# Design review of a minibinder against a predicted bacterial lactoylglutathione lyase

The starting design is a 76-residue minibinder that rests mainly its second and fourth helices against a predicted lactoylglutathione lyase from bacteria.

Target sequence, possibly one domain of the protein: MTITLNHTIVPARDKRAAAQFFARIFGLNADPKDGHFAPVRINDTLTLLFDDDEAFESHHYAFHVSDAEFDAIFGRIREANLAYGSAPWSLDDGKLNDWNGGRGVYFRDPDGHVLELMTVPQ

Starting design: RISIPEAARMIEEEGTDEESPANPQMALAAFAFARALDRGDKRAARRSIRAMRKNGMGKKELREALRQYRRMYVDQ

Structure prediction before any mutation:
């Protein structure tokens, strides 16, 4: 099966700031040329397209990452003094989870979306 | 949107005092609960509480999930 998600739109109060936050924390680039959207290329097959919106619900995005990527991204979360936690009901407990024998962590972006990293997919 | 006091009453009515270790199914149900509150969907909110209970999430975790939800709106 070769179906992959190529892009999706992420609502934001300030699309450029949201894209810059995401790129900084994940170690990606926020400023490819694009017309309307503020894109962040996740990998060879996926781009997040941040777009200004006046009102939106909190979204949840979960990312499977390598152990090395987890270390790097979690390090930037800590350097930025972001609150993080082990579960959606414990977004600020300062702990990781060990679900499926790996490492997991939750944190928020500036728009209230809940981001998750995991080293072992669910 | 379901109000915080009403959501708290739902938790007390539907939840349990029993607790189990956290797991991914509880996390998915907690996200479903938050979405139901945003949308004013009382039936979905109660179903989500019952689903969390079935997966071992007790009233403590549910109250904490509500506090996290509230912080999004109180803190802007």
């Amino acid at each position: 099966m070769t179906i992959t998600l190529n892009h999706t739109i992420v609502p934001a109060r300030d699309k450029r700031a949201a894209a810059q936050f995401f790129a900084r924390i994940f170690g990606l680039n926020a400023d490819p040329k694009d017309g309307h959207f503020a894109p962040v290329r996740i990998n060879d097959t996926l781009t997040l397209l941040f777009d200004d919106d006046e009102a939106f619900e909190s979204h949840h995005y979960a990312f499977h990452v390598s152990d090395a990527e987890f270390d790097a991204i979690f390090g930037r979360i800590r350097e930025a003094n972001l609150a993080y936690g082990s579960a959606p009901w414990s977004l600020d407990d300062g702990k990781l989870n060990d679900w499926n024998g790996g490492r997991g962590v939750y944190f928020r972006d500036p728009d209230g979306h809940v981001l998750e990293l995991m080293t072992v997919p669910q | 949107r379901i109000s915080i006091p009403e959501a708290a009453r739902m938790i007390e009515e539907e939840g349990t005092d029993e607790e189990s270790p956290a797991n991914p199914q509880m996390a998915l149900a907690a996200f479903a609960f938050a979405r139901a509150l945003d949308r004013g969907d009382k039936r979905a909110a109660r179903r989500s509480i019952r689903a969390m209970r079935k997966n071992g999430m007790g009233k403590k975790e549910l109250r904490e999930a509500l506090r996290q939800y509230r912080r999004m709106y109180v803190d802007q």

The target's loop residue Trp89 is surrounded by binder residues Ala22, Met26, Ala30, Met57, Glu61, Glu64 and Gln68. From helix 2, Phe31 lies against target His60, Pro88, Tyr106 and Val114, while Arg35 and Arg39 form salt bridges with target Glu57. Helix 4 also reaches target Leu91, Asp92 and Arg108. All structures and effects on binding described here are computed, not measured.

1. The first candidate makes the swap A30F in helix 2, where the alanine touches target Trp89. It is predicted to bind far better and becomes the working design. Phe30 contacts both Pro88 and Trp89 of the target, so the ring probably covers nonpolar surface that a methyl group cannot reach.

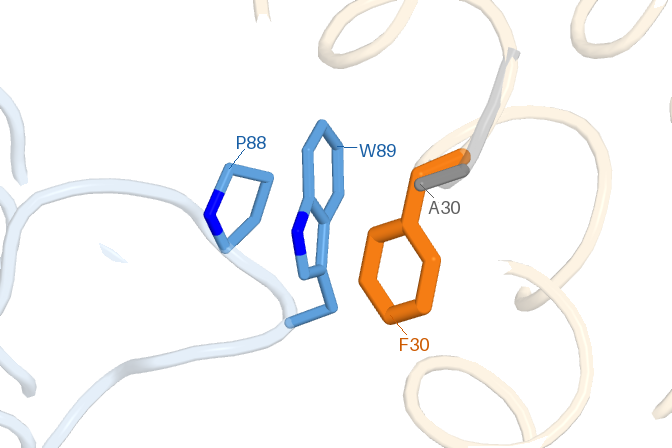
A30F beside target Pro88 and Trp89, with the old side chain gray, the new one orange and target residues blue. The close-ups each come from a single predicted structure, whose polar contacts are dashed; a bond that most other predictions lack is treated as absent in the text.

2. E64Q changes a helix 4 glutamate that has no steady target contact in the working design. Predicted binding is essentially unchanged, and the swap is not kept. Gln64 lies against target Trp89 and hydrogen-bonds to its backbone and to target Ser90. These bonds may only repay the cost of displacing water.

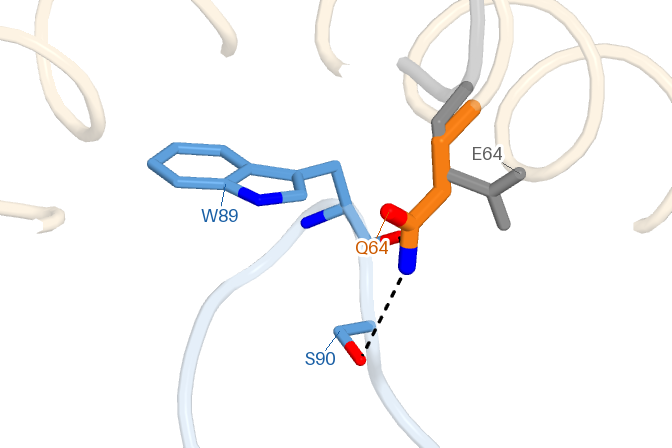
E64Q with target Trp89 and Ser90.

3. M57G and A65E replace a loop methionine and a helix 4 alanine, both in contact with target Trp89. The candidate comes out far behind in the prediction. It cannot be placed reliably on the target, so its contacts are unknown. Removing a nonpolar side chain or putting a charge near the indole ring could each be responsible.

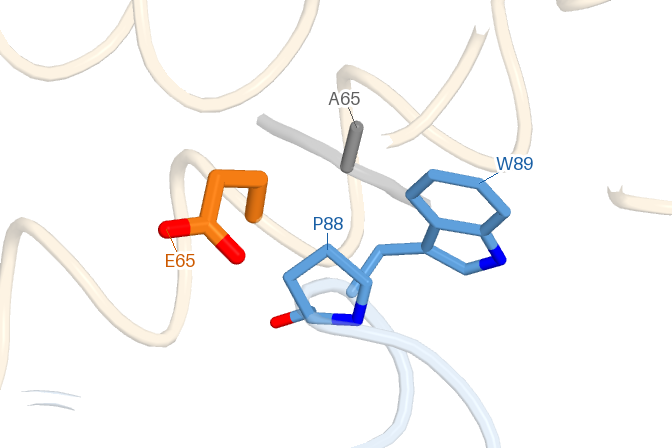
A65E with target Pro88 and Trp89.

4. R39N replaces a helix 2 arginine that rests against target Glu57 and forms a salt bridge with it. The swap is predicted to weaken binding. Asn39 only grazes the glutamate, which suggests that this neutral side chain is too short to make a substitute interaction.

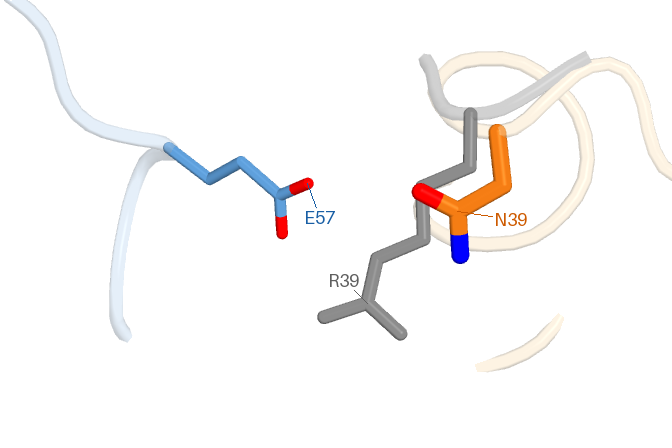
R39N with target Glu57.

5. P24W and Q76W alter a helix 2 proline lying against target Trp99 and Gln122, and the terminal glutamine, which brushes target Arg108. The modelled interface deteriorates sharply. Trp76 reaches target Arg108, Pro110, Asp111 and Gly112, but Trp24 keeps only the Gln122 contact, and binder Ala22 loses its packing and backbone hydrogen bond with target Trp99. Disruption there plausibly outweighs the added contacts, though neither swap is tested alone.

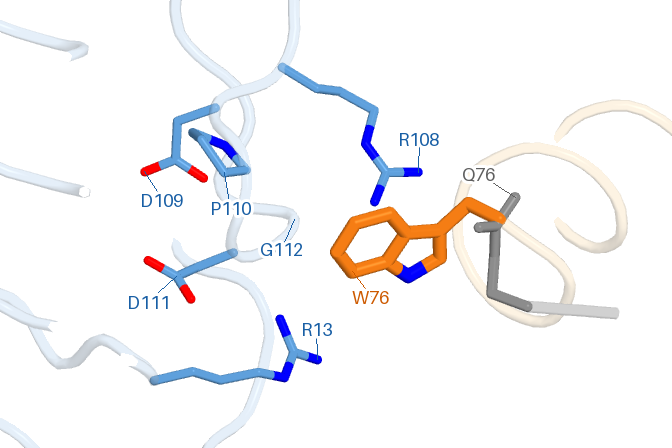
Q76W with target Arg13 and the stretch from Arg108 to Gly112.

6. A22P and M26A change a loop residue and a helix 2 residue that both touch target Trp89. Ala22 also meets target Trp99 through packing and a backbone hydrogen bond. The modelled interface improves, and both swaps enter the working design. Pro22 and Ala26 still touch Trp89, and the hydrogen bond remains. Proline may stiffen the loop, or alanine may stabilize the helix and ease crowding, but their shares cannot be separated.

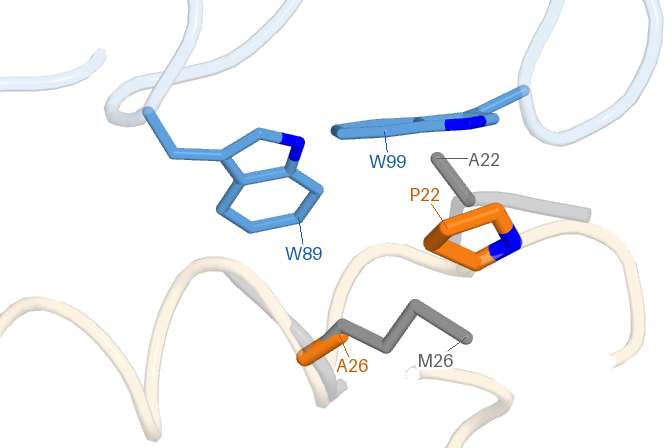
A22P and M26A with target Trp89 and Trp99.

7. P22I replaces the new proline, which touches target Trp89 and hydrogen-bonds through its backbone to target Trp99. This candidate is predicted to bind worse. Ile22 keeps the Trp89 contact but loses the hydrogen bond, consistent with proline holding the loop in a suitable shape.

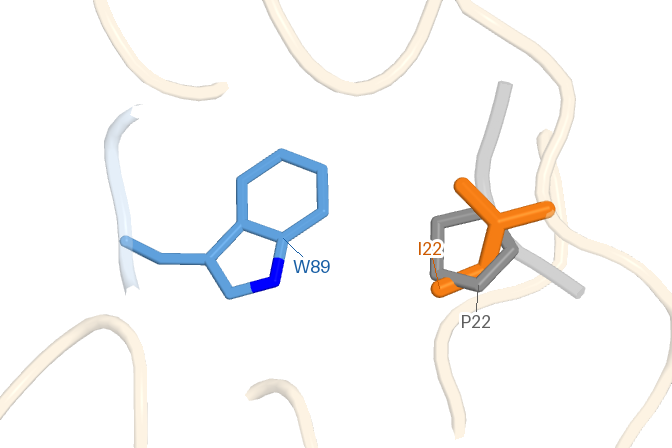
P22I with target Trp89.

8. F31W enlarges the helix 2 ring seated against target His60, Pro88, Tyr106 and Val114. It comes out behind in the prediction. Trp31 loses Tyr106 while keeping the other partners, and the salt bridges from binder Arg39 and Arg71 to target Glu57 and Asp92 disappear. The bulkier ring may shift how the binder sits.

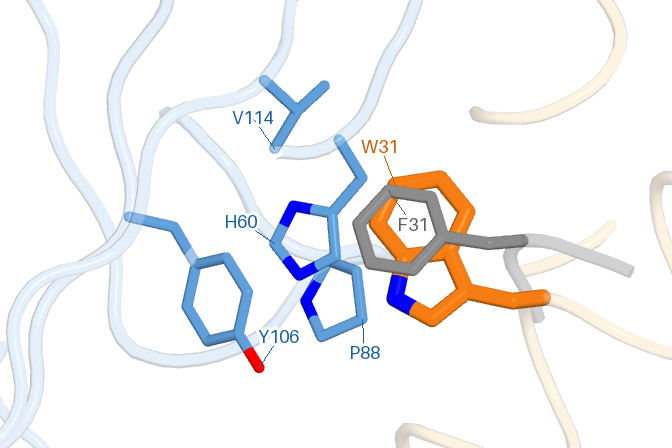
F31W with target His60, Pro88, Tyr106 and Val114.

9. P22I and F30M together replace the proline beside target Trp89 and Trp99 and the phenylalanine on target Pro88 and Trp89. The pair is predicted to weaken binding. Met30 keeps both partners, while Ile22 again lacks the backbone hydrogen bond. Since P22I alone also falls behind, this says little about methionine at position 30.

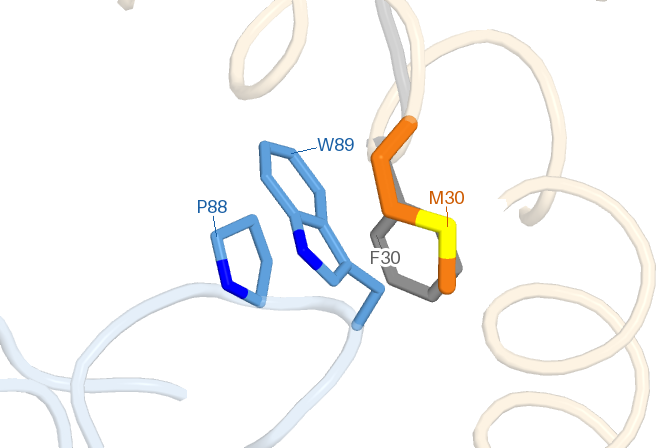
F30M with target Pro88 and Trp89.

10. L28Y and M57Q change a helix 2 leucine that skims target Gln122 and the loop methionine against target Trp89. The candidate is predicted to bind far worse. Tyr28 hydrogen-bonds to Gln122, and binder Gln57 still touches Trp89. A polar amide may be a poor replacement for methionine beside the indole, although the tyrosine could also contribute.

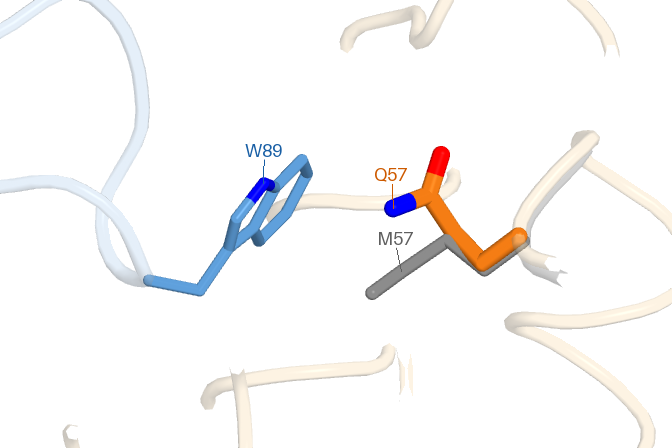
M57Q with target Trp89.

11. R35V replaces a helix 2 arginine that, in the working design, makes only glancing contact with target Glu57. The modelled interface deteriorates greatly. Val35 has no steady target contact, and binder Arg39 and Arg71 lose their salt bridges. Less positive charge near Glu57 is one likely cause, perhaps compounded by valine's low preference for helices.

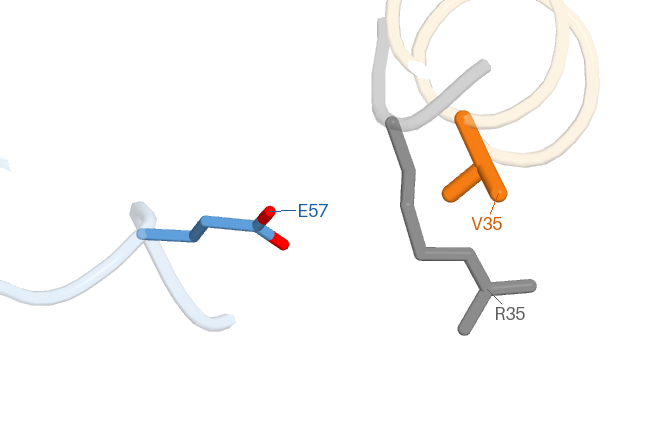
R35V with target Glu57.

12. F30I and F31Y change the neighbouring rings that cover target Pro88, Trp89, His60, Tyr106 and Val114. The prediction puts this candidate far behind. No dependable bound arrangement emerges, so contacts cannot explain the result. Branching at position 30 or a buried hydroxyl at position 31 might spoil the fit.

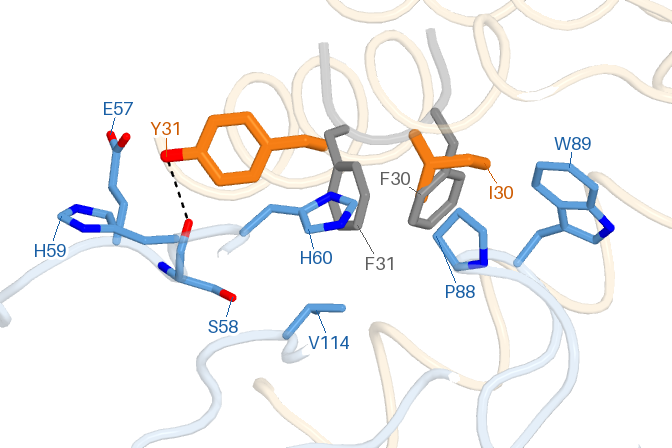
F30I and F31Y with target residues including His60, Pro88, Trp89 and Val114.

13. A26R puts a long, charged side chain where the helix 2 alanine touches target Trp89. It is predicted to weaken binding greatly. Arg26 contacts Trp89, but binder Pro22 and Met57 no longer do, and Pro22 trades its hydrogen bond to target Trp99 for packing. Arginine seems to crowd its neighbours away from Trp89.

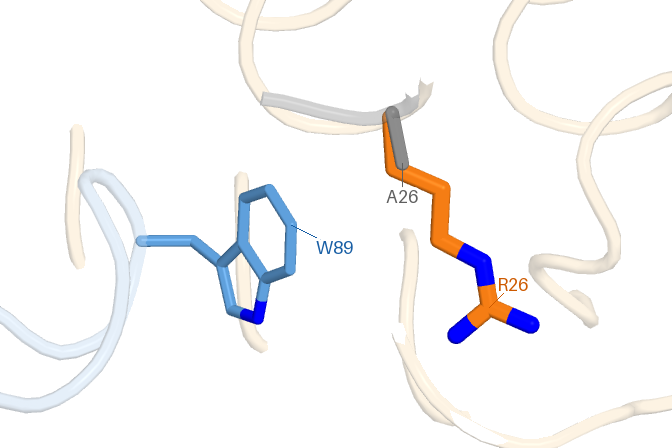
A26R with target Trp89.

14. R35H changes the binder arginine that lightly touches target Glu57. The candidate is predicted to bind worse. His35 is similarly marginal, and binder Arg39 and Arg71 lose their salt bridges, as they do with valine. Histidine is mostly neutral, so both results suggest that the charge at position 35 matters even without close contact.

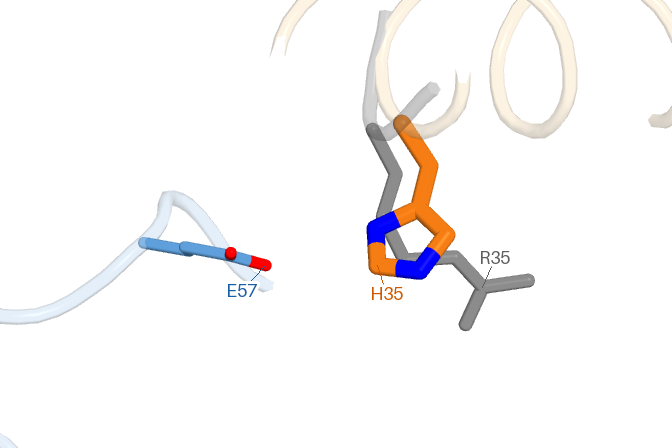
R35H with target Glu57.

15. F31H puts a smaller, polar ring in place of the phenylalanine on target His60, Pro88, Tyr106 and Val114. The modelled interface deteriorates severely. His31 gains a hydrogen bond to His60 but, like tryptophan, loses Tyr106. The bond apparently cannot compensate for poorer nonpolar packing.

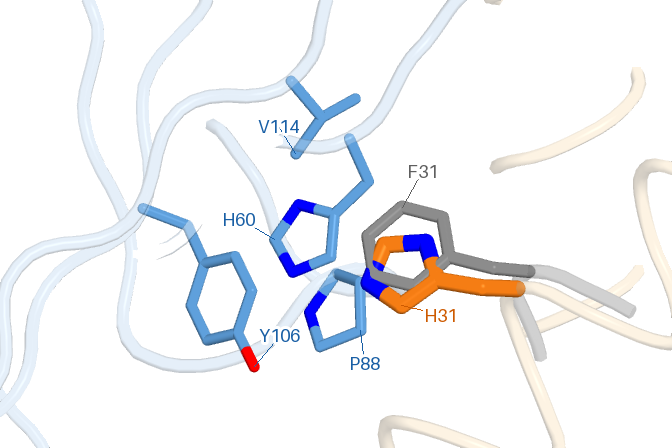
F31H with target His60, Pro88, Tyr106 and Val114.

16. R39H and E64Q replace the arginine paired with target Glu57 and the helix 4 glutamate that lacks a steady partner. The candidate comes out ahead in the prediction, and both swaps are kept. His39 rests against Glu57 and hydrogen-bonds to it, while Gln64 hydrogen-bonds to target Ser90. Binder Gln68, Met72 and Tyr73 gain interactions with target Leu91, Arg108 and Ser58, respectively. E64Q alone makes little difference in an earlier background, which points tentatively to His39 or to the combination.

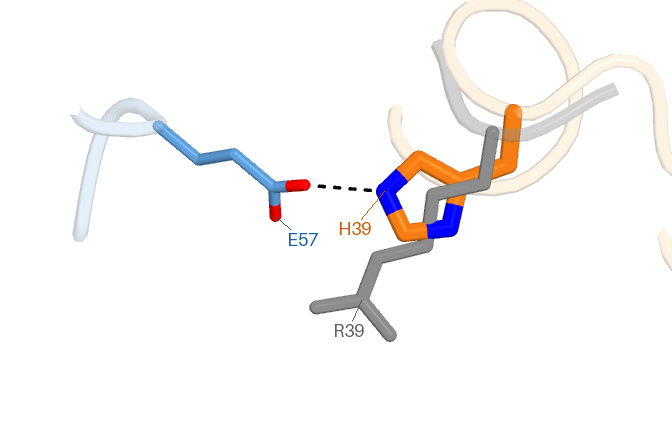
R39H with target Glu57.

Candidate 16 ranks highest overall, carrying A22P, M26A, A30F, R39H and E64Q. Its interface is modelled with confidence, and it is predicted to bind far better than the starting design.

Final design: RISIPEAARMIEEEGTDEESPPNPQAALAFFAFARALDHGDKRAARRSIRAMRKNGMGKKELRQALRQYRRMYVDQ

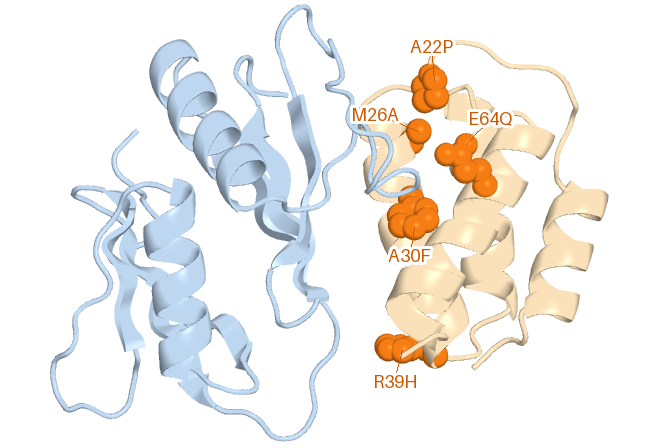
The final complex, with the target pale blue, the binder pale orange and side chains that differ from the start as orange spheres.

The predictions favor a binder that encloses target Pro88 and Trp89 in close-fitting nonpolar side chains. Binder Phe30 has the clearest support, accompanied by Met57 and small residues at 26 and 65, although positions 57 and 65 are only tested in paired swaps. At binder position 31, phenylalanine is favored over tryptophan and histidine, both of which lose target Tyr106. Binder Pro22 and Pro24 appear to suit target Trp99 and preserve the backbone hydrogen bond to it.

Near target Glu57, the predictions favor arginine at binder position 35 and a hydrogen-bond donor with enough reach at 39, such as histidine or arginine. Binder Gln64 is a compatible partner for target Ser90. The predictions disfavor crowding target Trp89 with charged side chains, removing the charge at binder position 35, and giving up established nonpolar packing for new hydrogen bonds or peripheral contacts.